# Mutating a minibinder against a Chloroflexota PIN domain

The site on this PIN domain-containing protein from Chloroflexota posed a mixed chemical problem: a binder had to cover leucines, isoleucines and tryptophans while accommodating the acidic and basic side chains around them. All structures and binding outcomes here were computed, and none was measured.

Target sequence: MVKYLLDTPLLGELVRAHSDDWLTRWMDAFYEDEICLSALTIGEITKSIESETDLGRKEELYRWLNEELLVRFHGRVIPLDMEILMEWGRVSAECEAKGKPISALDGLIAATVRARGLVLITYNREIYSEAGIEVSDPWQG

Starting 66-residue minibinder: MRRRRPVDPRARRRAQRFLDELQRQYANGDGGAITPDDLHFFAFMVFLSGDYEIAREFLRFARRLR

Backbone model:
């Protein structure tokens, strides 16, 4: 049963954290079959592949997405359905009322977490401080 | 105690070939278009595929470009 939603920019934050033990901490904290992705994350990956100007590299990255990543995460990619979109409206309004509006994309992540009873794995705890979600960041504590 | 899902050997070989080719291009001066952001993205793809060791190698490569 999935328990955690992985925030898309996580690896960029790991590089900035200067930690050589990030893999050990990841492995101690999480089991892969507990991890899910948002369909938004697949969209962000597609955007990055389309930005690639080298056609051979683009073709290889699409092969990777379709033959490795999506196969490995089969059944663990969460679509944006009606329930999540309604929750997005609630999250957005709540954050605005608290004086800390949330971006559309971050709000959709928070809504996915809330609608599905998940925990968000992210370095960006502050972004979600008023979104009413549980966050896990085992690298910062 | 739960076990980690094993790395698929075919996925490992694909990731390793991709990394080796990028490193060869960089060493030969052919890889001038490769950026740290590109390598971070490739590391993320490999990480999601479950090969944390190869993902780490992409991140180390990105540090050398900085």
């Amino acid at each position: 049963m999935v328990k955690y939603l992985l925030d898309t920019p996580l690896l960029g934050e790991l590089v900035r954290a200067h930690s050589d033990d990030w893999l050990t901490r990841w492995m101690d904290a999480f089991y892969e079959d507990e991890i899910c992705l948002s369909a938004l994350t697949i969209g962000e990956i597609t955007k990055s592949i389309e930005s690639e100007t080298d056609l051979g590299r683009k073709e290889e990255l699409y092969r990777w997405l379709n033959e490795e990543l999506l196969v490995r995460f089969h059944g663990r990619v969460i679509p944006l359905d009606m329930e999540i979109l309604m929750e997005w409206g609630r999250v957005s309004a709540e954050c605005e009322a608290k004086g800390k509006p949330i971006s559309a994309l971050d709000g959709l992540i928070a809504a996915t977490v809330r609608a599905r009873g998940l925990v968000l794995i992210t370095y960006n705890r502050e972004i979600y401080s008023e979104a009413g979600i549980e966050v896990s960041d085992p690298w910062q504590g | 105690m739960r076990r980690r899902r094993p790395v698929d050997p075919r996925a490992r070989r694909r990731a390793q070939r991709f990394l080796d080719e990028l490193q060869r291009q960089y060493a030969n001066g052919d890889g001038g278009a490769i950026t740290p952001d590109d390598l971070h993205f490739f590391a993320f793809m490999v990480f999601l595929s479950g090969d944390y060791e190869i993902a780490r190698e992409f991140l180390r490569f990105a540090r050398r470009l900085r």

Each step mutated the template, meaning the best design so far, and was compared with it. Residues belong to the binder unless marked as the target's.

## F47G, Y52W and R56K

F47 lay against target W22 and W26. In helix 3, Y52 hydrogen-bonded to target W26 and touched target L23 and M27, while R56 met target L23. The mutations were computed to weaken binding and were dropped. G47 made no stable contact, and W52 and K56 only grazed the target, suggesting a loss of hydrophobic cover.

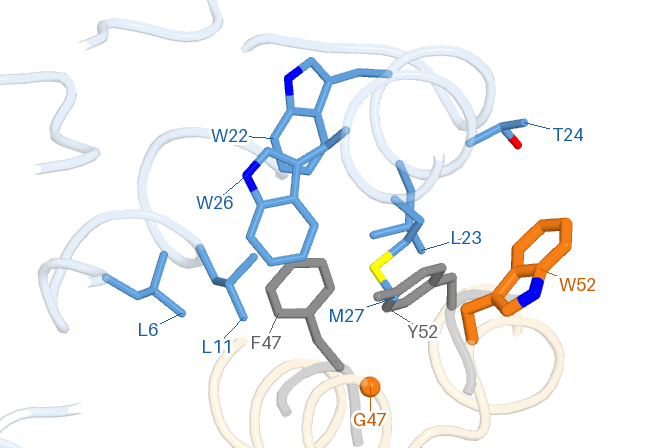
F47G and Y52W near target W22, L23, W26 and M27, with old side chains gray, new ones orange and target residues blue. Only one of the repeated predictions is pictured each time, with dashes for its possible hydrogen bonds; the text follows the consensus of the predictions, so the two can differ.

## F44L and F47W

In helix 2, F44 touched target L11 and I45, and F47 the target's W22 and W26. The pair compromised predicted affinity and was not kept. L44 merely brushed target T8. W47 met target L23, W26 and M27 but not W22, so the larger ring may have fitted differently.

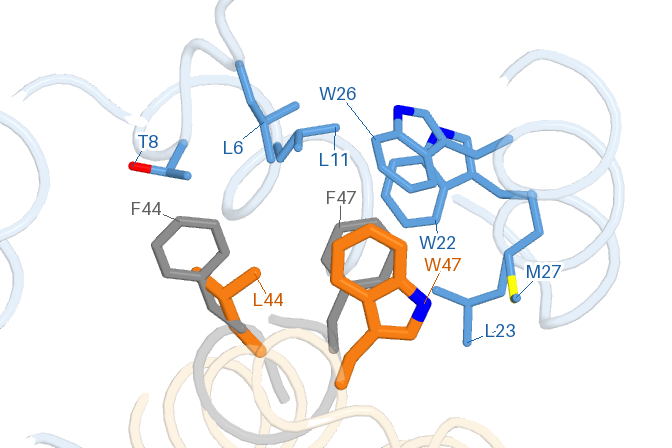
F44L and F47W near target T8, L11, W22 and W26.

## M45F and R66I

M45 in helix 2 nestled against target I45, W64 and L65; the terminal R66 had no lasting contact. The mutations rendered the modelled binder far less sticky and were discarded. F45 also reached target I49, L61 and L69, while I66 stayed unengaged. A rigid ring may have crowded a space suited to flexible methionine.

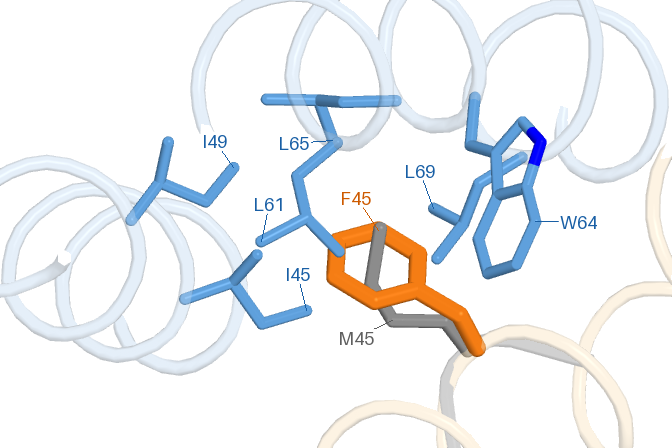
M45F among target I45, L61, W64 and L65.

## R2Q and R14K

R2 in the N-terminal loop formed salt bridges with target D33 and E34, as R14 in helix 1 did with target E60, E67 and E68. Engineered into the template, the mutations greatly loosened predicted binding and were rejected. No reliable pose emerged. Removing one charge and shortening another basic side chain may have disrupted this ion pairing.

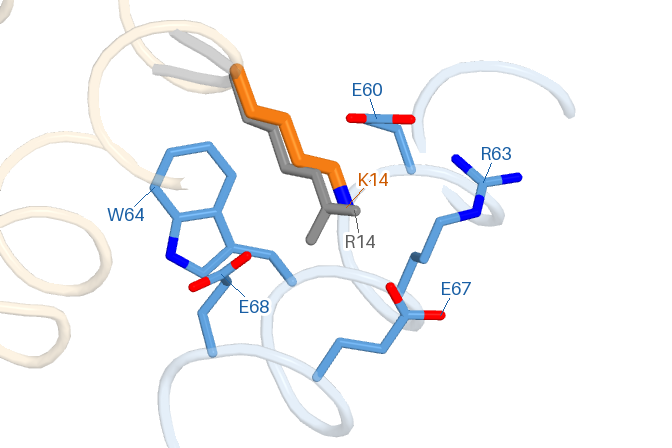
R14K, overlaid on the earlier pose, near target E60, E67 and E68.

## I34P and F44A

Loop residue I34 grazed target R57, and F44 contacted target L11 and I45. The pair was a predicted upgrade to binding and became the template. P34 still grazed target R57, A44 made no stable contact, and R3 gained target Y31. The ring at 44 thus appeared dispensable. Proline may have stiffened the loop, but the contacts did not explain the gain.

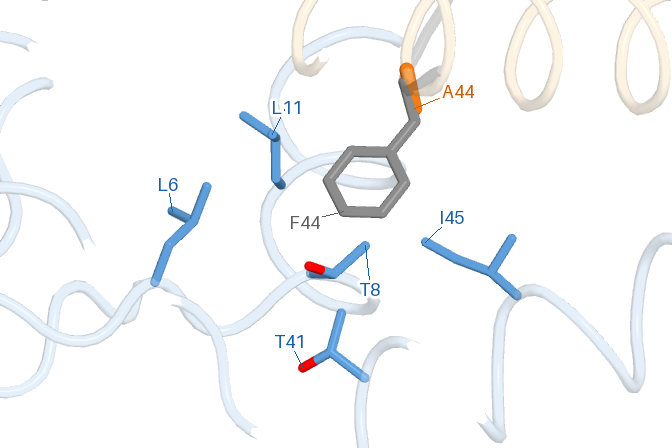
F44A near target L11 and I45.

## V7Q and L48F

Loop residue V7 skimmed target R72, while L48 in helix 2 rested on target L69 and F73. The mutated binder was predicted to be far less potent at binding and was set aside. Its placement was uncertain; phenylalanine may have been too bulky for the leucine's niche.

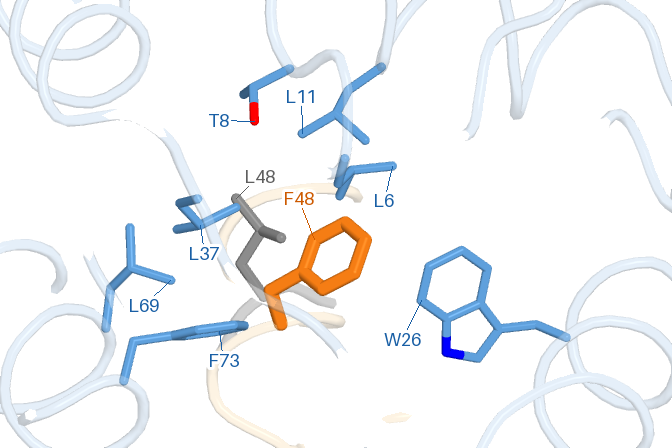
L48F near target L37, L69 and F73.

## P6I and E53Q

The backbone of loop residue P6 hydrogen-bonded to target R72, and E53 in helix 3 brushed target L23. Computed binding was much weaker, so the template stood. Neither new residue engaged the target, and R5 lost bonds to target E32, D33 and R72. Proline may have held this loop in shape.

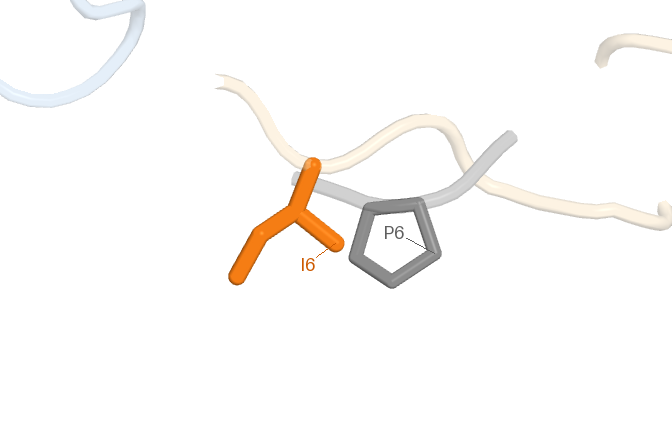
P6I in close-up.

## R5E and Q25R

R5 paired with target D33 and hydrogen-bonded to target E32 and R72; Q25 in helix 1 hydrogen-bonded to target R57. The mutations severely compromised predicted affinity and were dropped. The complex could not be modelled with confidence. Repulsion was plausible at both positions, with glutamate facing target acids and arginine facing arginine.

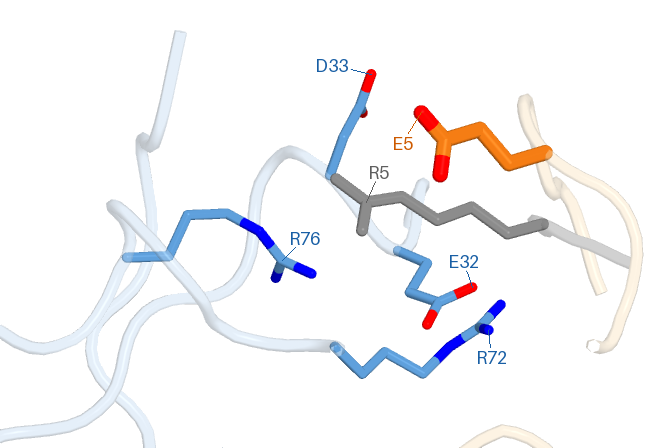
R5E near target E32, D33, R72 and R76.

## F42Q and Y52W

F42 in helix 2 leaned on target L61, and Y52 on target L23, W26 and M27. The changes left the modelled binder much less sticky and were not retained. No dependable pose was found. Glutamine probably covered leucine poorly, and tryptophan lacked the hydroxyl of Y52.

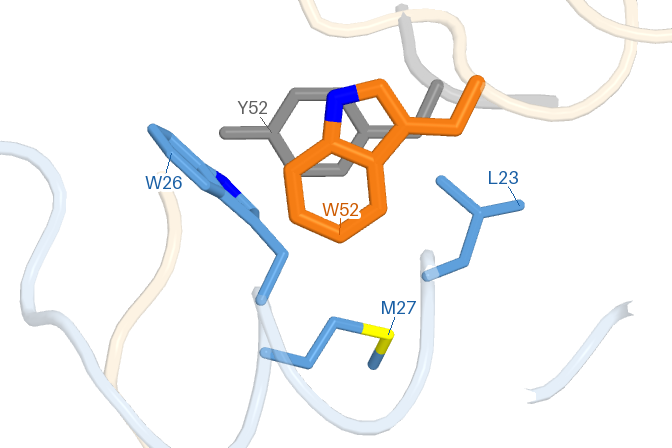
Y52W near target L23, W26 and M27.

## A15V and R60V

A15 in helix 1 sat against target W64, and R60 in helix 3 formed a salt bridge with target D20. Introduced into the template, the pair sharply loosened predicted binding and was discarded. The binding geometry was unresolved. Valine could have crowded the tryptophan at one position and could not pair with aspartate at the other.

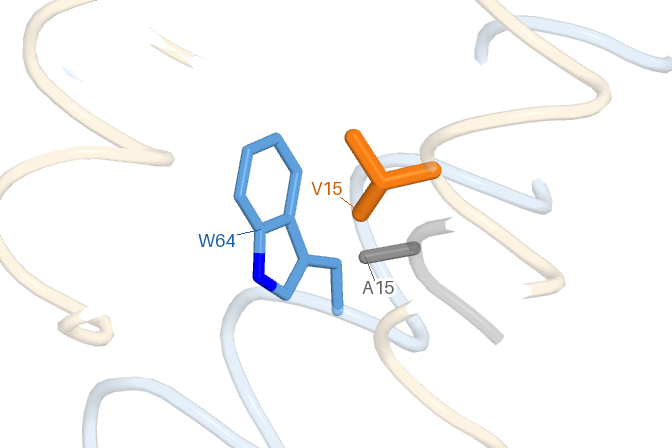
A15V beside target W64.

## A15G and R63E

A15 touched target W64, while R63 in helix 3 paired with target D20. These mutations were a predicted downgrade, and the template remained. G15 scarcely reached target W64, and E63 only skimmed target H18. Loss of the methyl group, the salt bridge or both probably accounted for this.

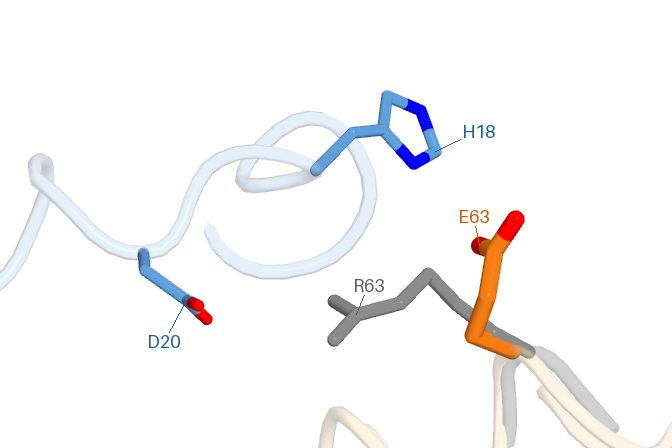
R63E near target H18 and D20.

## F42Y and V46A

In helix 2, F42 contacted target L61 and V46 contacted target W64. The mutated binder was predicted to bind more potently and became the template. Y42 kept its leucine contact and added a hydrogen bond to target E52, while A46 still met target W64. The new hydroxyl, a roomier fit beside the tryptophan, or both may have helped.

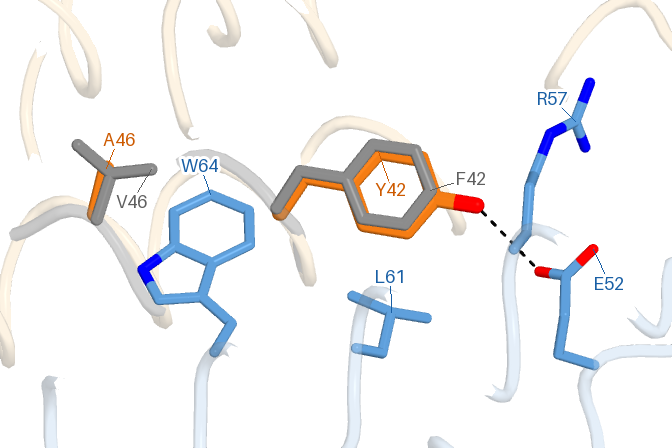
F42Y and V46A near target E52, L61 and W64.

## R14K and F18E

R14 paired with target E67 and E68, and F18, also in helix 1, spanned target R57, E60, L61 and W64. Far weaker binding was computed, and the pair was rejected. No trustworthy pose resulted. Glutamate likely suited this partly nonpolar, partly acidic patch poorly, though R14K had also accompanied an earlier large loss.

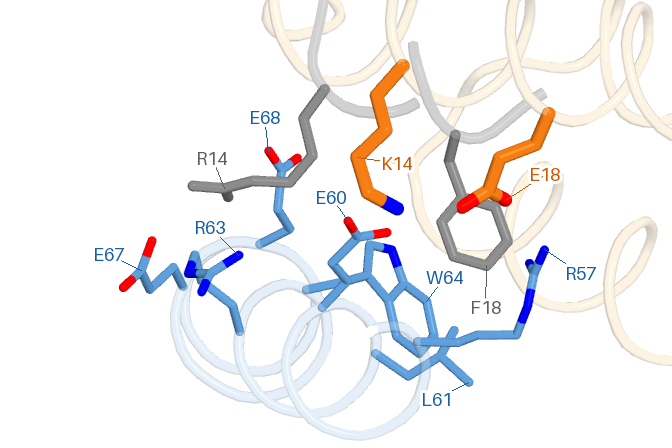
R14K and F18E near target L61, W64, E67 and E68.

## R2K, G31A and L65V

R2 touched target Y31 and paired with target E34; loop residue G31 and helix 3 residue L65 had no persistent contacts. Together the mutations boosted predicted affinity and formed the next template. K2 lay against target D28 and Y31, while A31 and V65 stayed off the interface. F47 and L48 gained target L11, and L59 gained target V15, suggesting closer seating that no single mutation could be credited with.

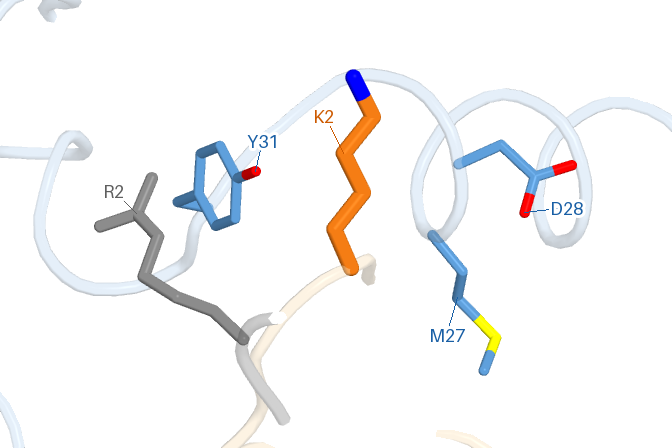
R2K near target D28 and Y31, with the old binder overlaid on the new pose.

## R3I, L22G and L59D

R3 rested on target Y31, L22 in helix 1 grazed target R57, and L59 in helix 3 met target V15 and W22. The modelled binder was about as sticky as before, and the template was kept. I3 only brushed target Y31, G22 lost contact and D59 retained target V15. New polar bonds, including one from R14 to target E60, may have offset the losses.

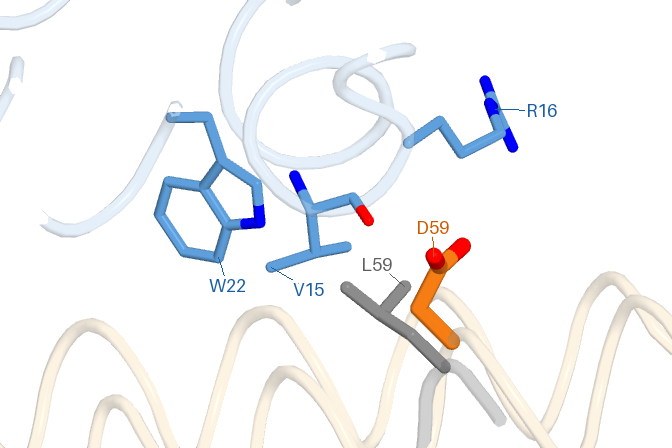
L59D near target V15, R16 and W22.

## R3N, M45H and F47L

R3 touched target Y31, M45 touched target W64, L65 and L69, and F47 touched target L11, W22 and W26. In the template, these mutations greatly loosened predicted binding and were dropped. All those contacts survived, and H45 added a hydrogen bond to the backbone of target L65. Burying polar histidine or shrinking residue 47 may have been costly, although the contacts alone did not show why.

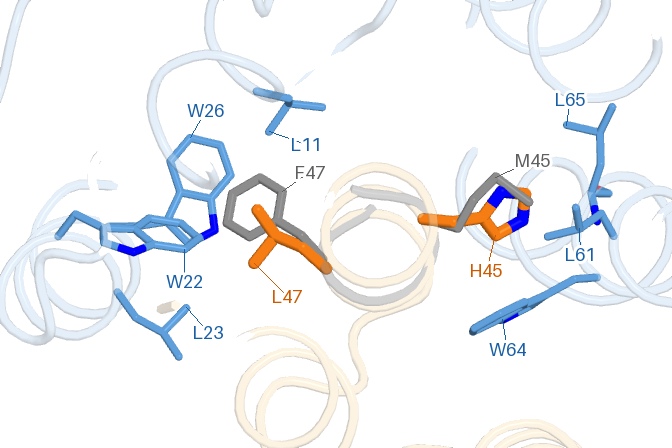
M45H and F47L near target W22, W26, W64 and L65.

## K2Y and G50D

K2 lay on target D28 and Y31, and loop residue G50 skimmed target R72. The pair amounted to a predicted downgrade and was not adopted. Y2 kept only target Y31. D50 formed a salt bridge with target R72 but approached target E32, so repulsion, or the lost positive charge at position 2, may have outweighed that bond.

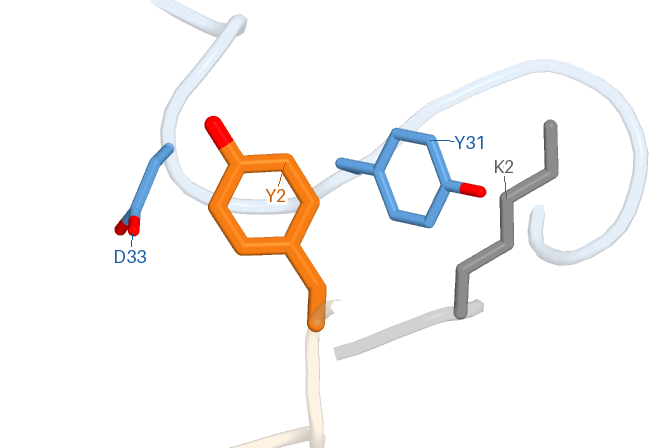
K2Y near target Y31 and D33, with the old binder overlaid on the new pose.

## The final design

The best design carried R2K, G31A, I34P, F42Y, F44A, V46A and L65V. It was predicted to bind far better than the starting minibinder, with a confidently modelled interface.

Final sequence: MKRRRPVDPRARRRAQRFLDELQRQYANGDAGAPTPDDLHFYAAMAFLSGDYEIAREFLRFARRVR

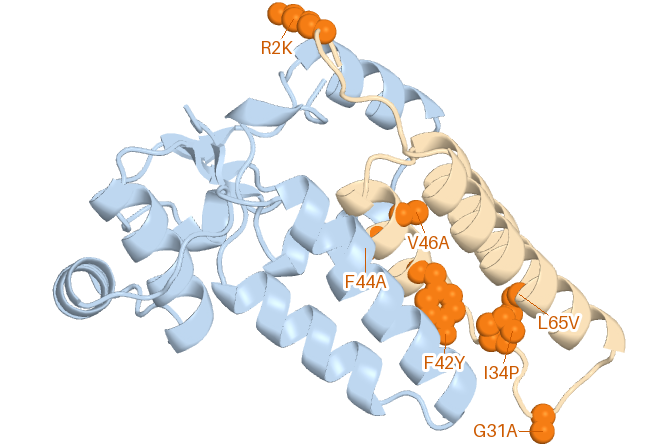
The final complex, with the target pale blue, the binder pale orange and side chains that differ from the start as orange spheres.

## What the target asked of a binder

Because mutations came in groups, preferences at individual positions remained inferences. The predictions favored a hydrophobic center: aromatic F18 and F41 against target L61, flexible M45 against target W64 and L65, F47 over target W22 and W26, and L48 beside target L69 and F73. Alanine suited positions 15 and 46, next to target W64, and sufficed at 44. Tyrosines at 42 and 52 combined packing with hydrogen bonds to target E52 and W26, respectively.

Around that center, the predictions favored basic residues at 2 and 5, arginine at 14 for target E68, arginines in helix 3 for target D20, glutamine at 25 for target R57, and proline at 6 and 34. They disfavored designs with rings at 45 or 48, tryptophan at 52, lysine at 14, replacements for A15 or F47, or acids at 5, 18, 50 or 63.